A helical minibinder and a streptococcal PRD domain

The target was a PRD domain-containing protein from a Streptococcus species, with the sequence: MLIKKILNNNIVVTENSDGIEQVVCGRGIAYNKRPGSEIDESQVNQIFVLKSDHQNKRCQEIISSIPLEYIDLADRVIDLIKMDLGKKVNDTIYITLSDHLLTAIERAKEGVNLTNTMLWEIQHYYDVEFTIAKKVLRVIEDSIGIALAEDEAGFIALLL

The starting binder was an 82-residue miniprotein: DDDDDDDDEFFERMRYFLEEAYEYAEYRYRRYARITGDEEVLDDLNDKYQEAMDLLEEVRRNPDGREELLKKLKEFFKLLFQ

A model of the two together, with the target as the first chain:
């Protein structure tokens, strides 16, 4: 795979054999690389193929604005989700969750906390997802020292 | 009745949830608009929110079960973050 665009040290844009743009994530995948270089496929952790040009463009712009420490955090969170759900996390969940986490953390830093009035129902009807979401909050607190309210686990559960 | 009060309270909590979900998504959409210069994404958000409120009122008039409404709620929440 040849690098078309470098978003950060861990994220590049490539094209697959069908000419479709992919967002390729992997630790240090862009280290000492330039557009036109080949990637080391052993470093690839995740490949995203977006279904529409609008989603792909939005994904690239959102990801390019995310500080590196949040990219590392999202990678750890997604590994947890994959293990606990026991199935593949599709490209849409990875992107929406990563952007959601950035937004939630930024909002919490500004002291804005939203109330989830459907929290009881989410706990009862989406118990597996809610349990995973609470673990996600713990990973965030352990990683960056920010404690998000349990209401946030309710929102995260709805994305899974 | 008491049973009717429980249903009314459920729908009011769901309406409030949708208002909070809109505010939650607006924070993200404002950030996206700033980065890209594309303010039309805010119009898209408002359209999605109106569709969700219309759906809530439709189900309110013809409620068959809370589980089905919660499934639609989950689909809506994912739609806001696409």
């Amino acid at each position: 795979m040849l690098i078309k665009k470098i978003l950060n040290n861990n994220i590049v844009v490539t094209e697959n054999s069908d000419g479709i743009e992919q967002v390729v994530c992997g630790r240090g995948i862009a280290y000492n690389k330039r557009p036109g270089s080949e990637i080391d496929e052993s470093q690839v952790n995740q490949i995203f193929v977006l279904k529409s040009d609008h989603q792909n463009k939005r994904c690239q712009e959102i990801i390019s604005s995310i500080p590196l420490e949040y990219i590392d955090l999202a990678d750890r969170v997604i590994d947890l989700i994959k293990m606990d759900l026991g199935k593949k996390v599709n490209d849409t969940i990875y992107i929406t969750l990563s952007d959601h986490l950035l937004t939630a953390i930024e909002r919490a830093k500004e002291g804005v906390n939203l109330t989830n009035t459907m929290l009881w129902e989410i706990q009862h009807y989406y118990d597996v997802e809610f349990t995973i979401a609470k673990k996600v909050l713990r990973v965030i607190e352990d990683s960056i020292g920010i404690a998000l309210a349990e209401d946030e686990a309710g929102f995260i559960a709805l994305l899974l | 009745d008491d049973d009717d009060d429980d249903d009314d309270e459920f729908f009011e909590r769901m309406r409030y949830f949708l208002e909070e979900a809109y505010e939650y998504a607006e924070y993200r959409y404002r950030r996206y608009a700033r980065i890209t210069g594309d303010e039309e994404v805010l119009d898209d958000l408002n359209d999605k929110y109106q569709e969700a409120m219309d759906l809530l009122e439709e189900v309110r008039r013809n409620p068959d079960g809370r589980e089905e409404l919660l499934k639609k709620l989950k689909e809506f929440f994912k739609l806001l973050f696409q």

The binder's first and third helices lay across a largely helical site. On one side, the target's loop from Leu114 to Met118 adjoined a nonpolar patch formed by Phe155, Leu158 and Leu159. On the other lay a more polar surface around Arg58, Glu61 and Asp99. All structures and effects on binding were computed predictions, not measurements. Each step was compared with the reference, the best design up to that point.

The first substitution was K74E, in the binder's third helix, where Lys74 lay against the target's Tyr126 and Leu158. Predicted affinity fell, and the starting design remained the reference. Glutamate kept both neighbours and added a hydrogen bond to Tyr126, so lost contacts did not explain the result. The reversed charge may have been unwelcome near the target's Glu129.

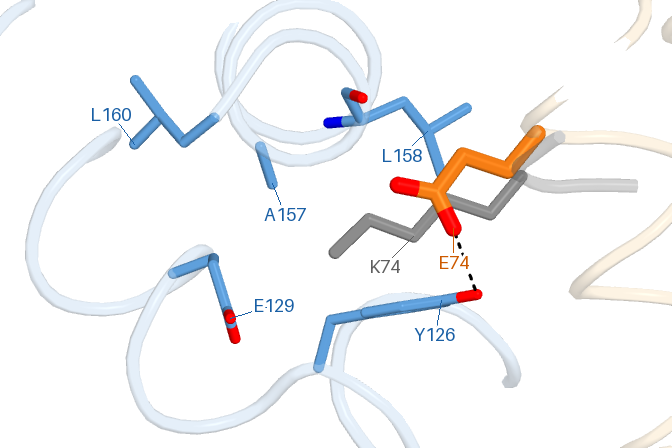
K74E beside target Tyr126, Glu129 and Leu158, with the old side chain gray, the new one orange and target residues blue. Dashes in these pictures mark polar contacts in a single prediction; the description keeps to bonds found in a majority of the models.

Y16E replaced a first-helix tyrosine that rested on Thr115 and Thr117 of the target loop. Predicted affinity rose, and the variant became the reference. Glu16 touched only Thr117, while the binder's Leu70 gained contact with the target's Ile122. A ring was evidently unnecessary here, and a smaller, polar side chain may have let the helices settle more closely.

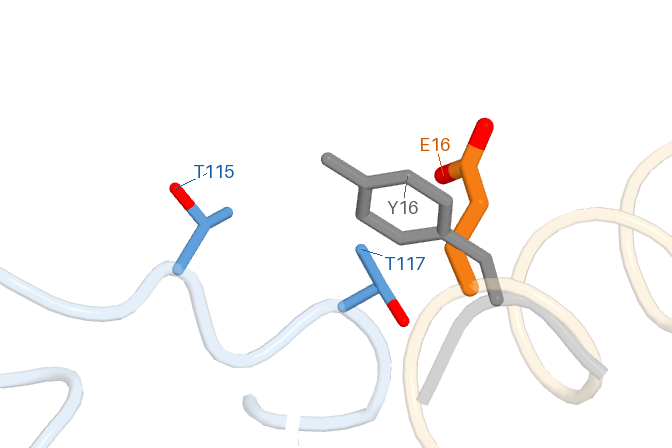
Y16E with target Thr115 and Thr117.

The next step combined Y24R and L73F. The binder's Tyr24 hydrogen-bonded to the target's His100 and Glu152 and touched Thr103, Leu114 and Phe155, while Leu73 met Met118. The pair was expected to hurt greatly and was discarded. Arg24 kept the bond to His100 but brought its positive charge near the target's Arg107, and Phe73 left Met118 and only grazed Leu158. Either repulsion or poorer packing could have been responsible.

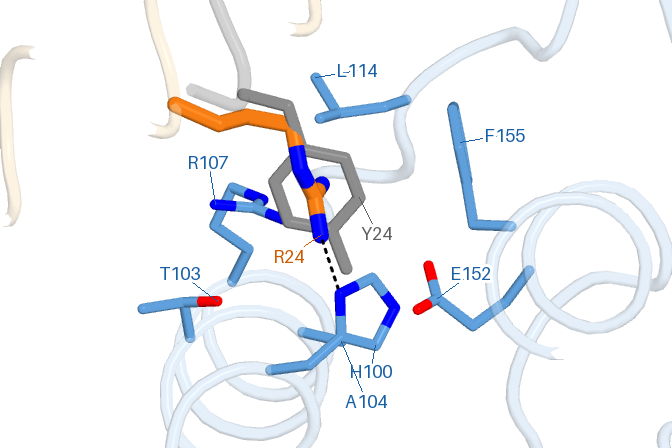
Y24R among target His100, Arg107, Leu114, Glu152 and Phe155.

D2L and Y24G followed together, changing an N-terminal aspartate with no lasting target contact and removing the same Tyr24 side chain. Predicted affinity increased, and both were carried forward. Leu2 stayed clear of the target and Gly24 merely brushed Arg107 and Leu114, but the binder's Glu20 now hydrogen-bonded to the backbone of Thr115. Removing the ring may have let the helix approach the loop, although neither substitution was tested alone.

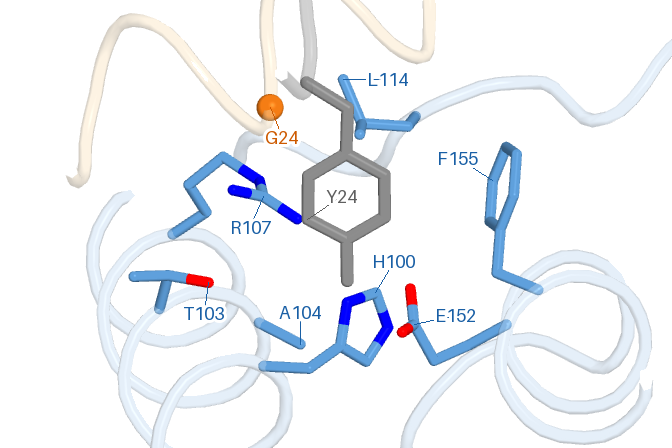
Y24G with target His100, Arg107, Leu114, Glu152 and Phe155.

E20L then altered that glutamate, which both touched the target's Thr115 and bonded to its backbone. Predicted affinity dropped sharply, and Glu20 was retained. Leucine made no lasting contact with the target. A hydrocarbon side chain cannot accept a hydrogen bond, so the substitution probably released an anchor on the loop.

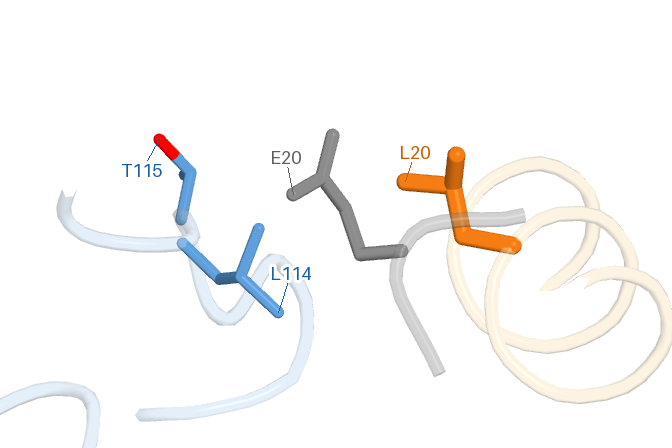
E20L beside target Leu114 and Thr115.

F17H changed a first-helix phenylalanine that sat among the target's Asn116, Met118, Phe155 and Leu158 and formed a backbone hydrogen bond with Thr117. It was expected to hurt severely and was rejected. The binder could no longer be placed reliably on the target. Histidine is smaller and more polar, and was probably a poor occupant of this largely nonpolar pocket.

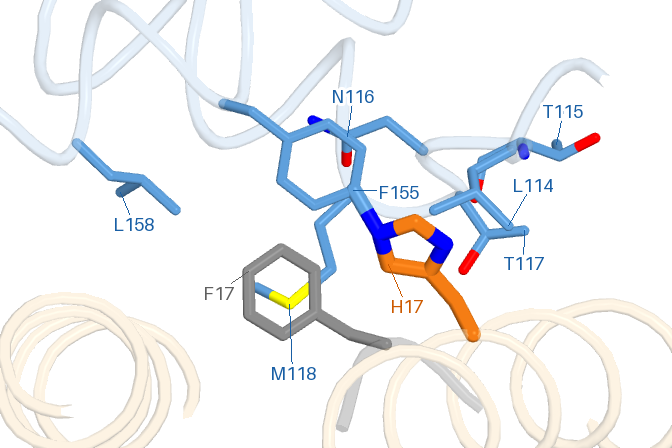
F17H with target Asn116, Thr117, Met118, Phe155 and Leu158.

On the polar side of the site, Y32W enlarged a binder residue that hydrogen-bonded to the target's Glu61 and leaned on Ile62. Predicted affinity was essentially unchanged, so the reference stood. Tryptophan kept Ile62 and bonded to Asp99 instead, while the third helix lost some packing. The new contacts apparently did no more than replace the old.

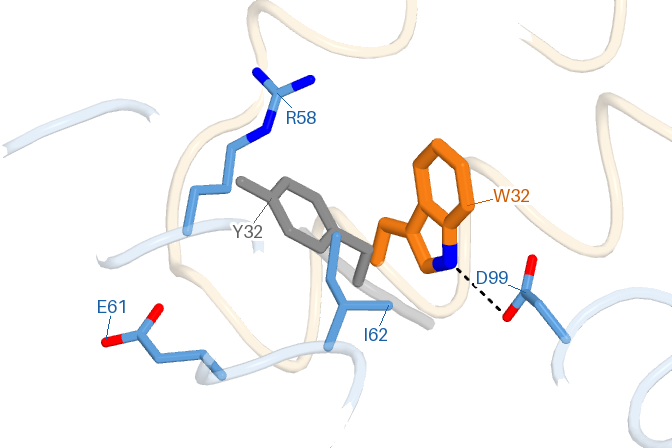
Y32W among target Arg58, Glu61, Ile62 and Asp99.

E20W put a large ring in place of the glutamate bonded to the target's Thr115 backbone. Predicted affinity fell steeply, and the substitution was dropped. Trp20 reached Leu114 and Phe155 but lacked the hydrogen bond, and the binder's Tyr27 lost contact with Thr103. Together with the leucine result, this suggested that nonpolar bulk could not replace the polar link to the loop.

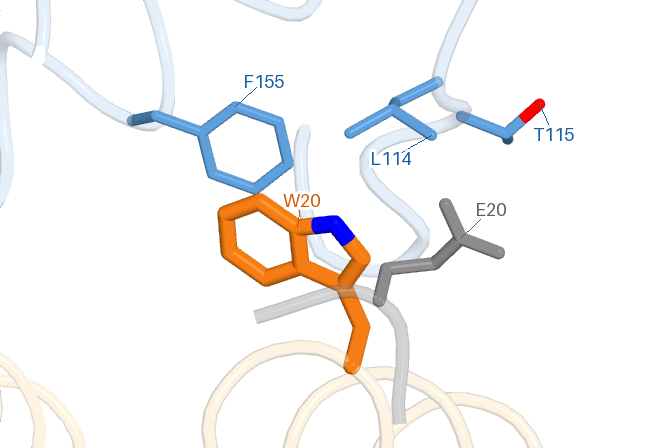
E20W with target Leu114, Thr115 and Phe155.

In M14D, aspartate replaced a first-helix methionine that lay against the target's Met118. This was expected to hurt badly, and Met14 stayed. No dependable arrangement of the complex emerged. A short, charged side chain is costly to shield from water and probably could not cover Met118 as methionine had.

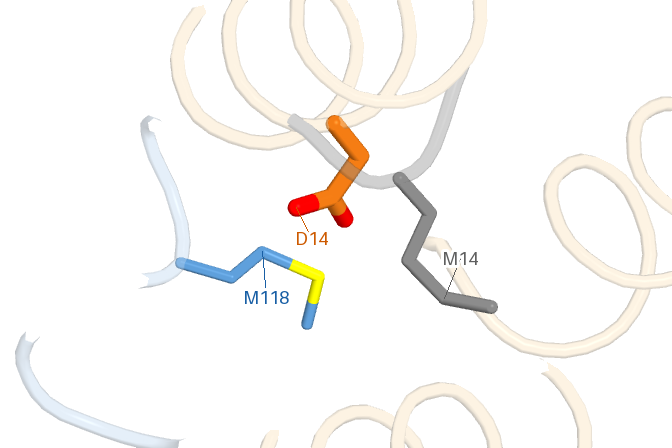
M14D beside target Met118.

Y49K lay in the binder's second helix, where the tyrosine had no persistent contact with the target. The substitution was expected to help, and it entered the reference. Lys49 made no persistent contact either, and the binder's Tyr32 lost its packing against Glu61. The contacts did not explain the gain, which may have arisen within the binder's own fold.

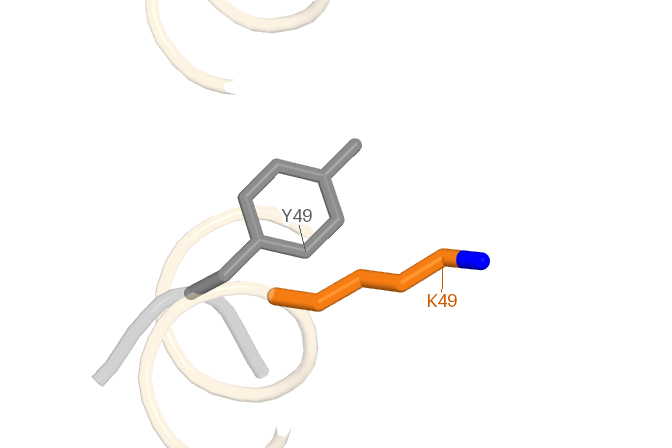
Y49K, with no target residue near enough to be drawn.

F77Y added a hydroxyl to the third-helix ring that covered the target's Phe155, Leu158 and Leu159. Predicted affinity held about level, and phenylalanine was kept. Tyr77 preserved that packing and hydrogen-bonded to His100. The new bond may only have repaid the cost of taking the hydroxyl out of water.

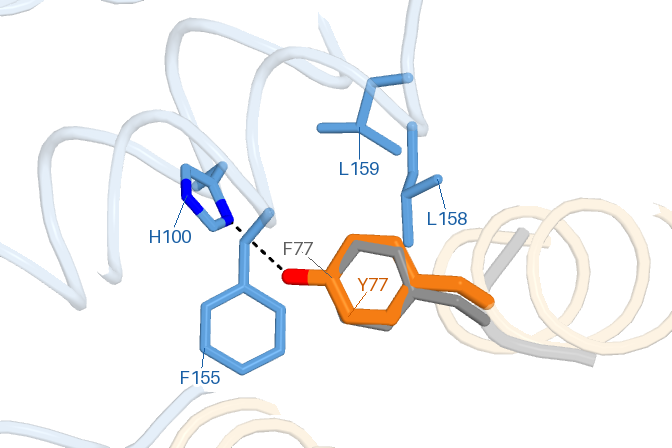
F77Y with target His100, Phe155, Leu158 and Leu159.

L73Q and F77L together changed the leucine touching the target's Met118 and the same ring over Phe155, Leu158 and Leu159. Predicted affinity declined markedly, and neither was adopted. Gln73 made no lasting contact, and Leu77 reached the leucines but not Phe155. Thinner nonpolar coverage was the likely cause, though the loss could not be assigned to either position.

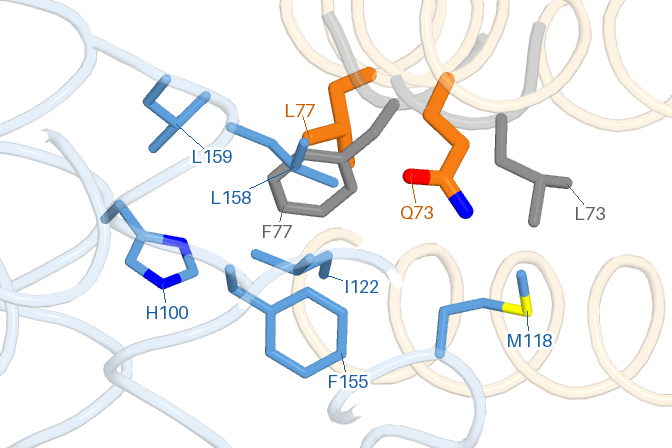
F77L and L73Q with target Met118, Phe155, Leu158 and Leu159.

Another step paired E16K with E67D. The binder's Glu16 touched the target's Thr117, and Glu67, in the third helix, touched Tyr125. The combination was expected to hurt, leaving the reference in place. Lys16 still met Thr117, but the shorter Asp67 no longer held Tyr125, and the binder's Leu70 lost Ile122 and Tyr126. A loosened third helix, the charge reversal at position 16, or both may have mattered.

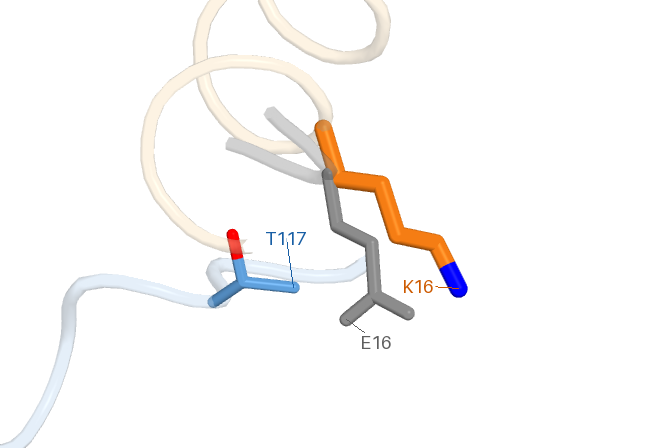
E16K beside target Thr117.

R13S shortened a first-helix arginine that hydrogen-bonded to the target's Thr117 backbone, lay along Thr117 and Met118, and formed a salt bridge with Glu121. Predicted affinity fell a long way, and Arg13 remained. Serine had no lasting target contact, and the bond from the binder's Glu20 to Thr115 also disappeared. Arginine's reach and charge probably helped to hold the whole loop against the helix.

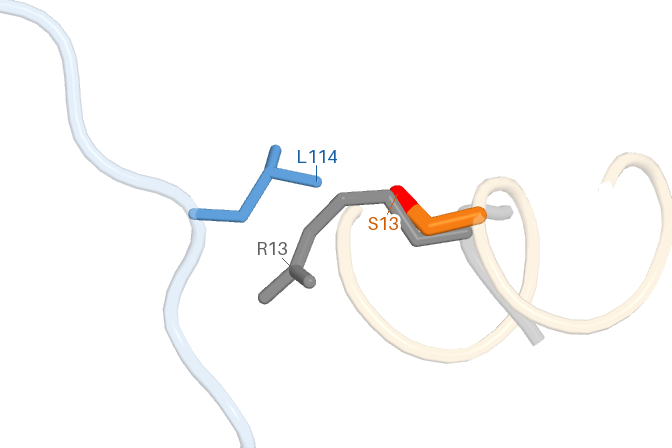
R13S with target Leu114, the old binder superimposed on the new pose.

F81Y altered a ring near the binder's C-terminus that contacted the target's Thr96, His100 and Leu159. There was little change in predicted affinity, and the substitution was not taken up. Tyr81 gained a hydrogen bond to His100 but gave up Leu159, apparently an even exchange. As at position 77, an extra bond to this histidine brought no clear benefit.

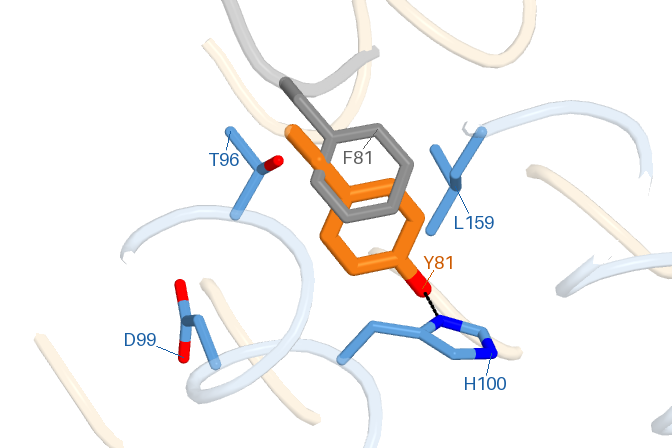
F81Y among target Thr96, Asp99, His100 and Leu159.

R13M and M14W were made together, replacing the arginine that engaged the target's Thr117, Met118 and Glu121 and the methionine beside Met118. They were expected to hurt substantially and were set aside. Met13 kept some contact with Thr117 but lost the salt bridge and the side-chain bond to the loop backbone. Trp14 still touched Met118, while the third helix lost packing. The result agreed with a need for arginine, but crowding by tryptophan could also have contributed.

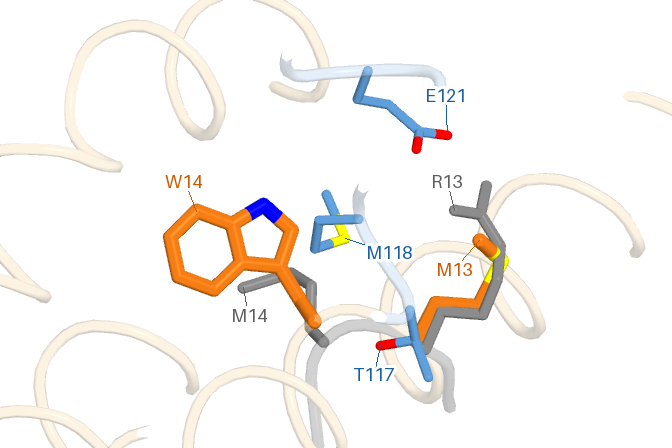
R13M and M14W with target Thr117, Met118 and Glu121.

Y32R replaced the binder tyrosine that, in this reference, rested against the target's Arg58 and Ile62 and hydrogen-bonded to Asp99. Predicted affinity stayed much the same, as did the reference. Arg32 lay against Glu61 and Ile62 but came close to the like charge of Arg58. With tryptophan also tolerated, this position seemed to accept varied large side chains that reached Ile62.

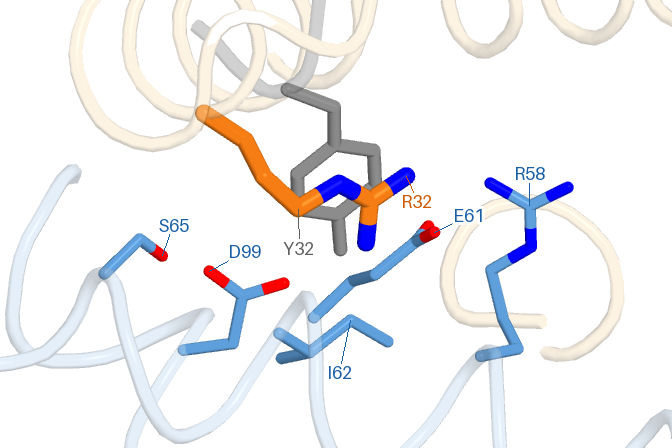
Y32R among target Arg58, Glu61, Ile62 and Asp99.

The best design overall carried D2L, Y16E, Y24G and Y49K. Its interface was modelled with confidence, and its predicted affinity was far above that of the starting binder. Its sequence was: DLDDDDDDEFFERMREFLEEAYEGAEYRYRRYARITGDEEVLDDLNDKKQEAMDLLEEVRRNPDGREELLKKLKEFFKLLFQ

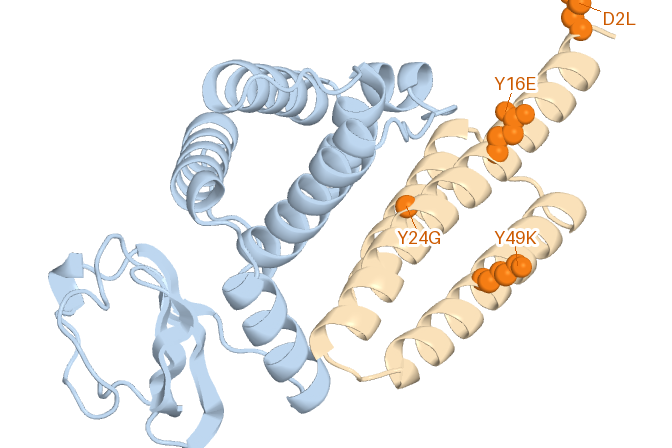
The final complex, with the target pale blue, the binder pale orange and the side chains that differ from the start as orange spheres.

For this target, the predictions favored a nonpolar centre secured by polar links to the loop. Binder Phe17 and Met14 covered the region around the target's Met118, and polar replacements at either position were strongly disfavored. Leu73 and an aromatic residue at 77 extended the cover over Met118, Phe155, Leu158 and Leu159, although the evidence for their importance came from paired substitutions. At the rim, the predictions favored Arg13, reaching the Thr117 backbone and Glu121, and Glu20, accepting a hydrogen bond from the Thr115 backbone. Lysine was preferred to glutamate at 74.

Large rings were not needed at binder positions 16 and 24, where the best design had glutamate and glycine. Position 32 tolerated tyrosine, tryptophan or arginine, and positions 77 and 81 took either phenylalanine or tyrosine. The predictions argued against polar groups in the centre, nonpolar replacements for the loop anchors and, less certainly, positive charge beside the target's Arg107. They gave no clear reward for extra hydrogen bonds to His100.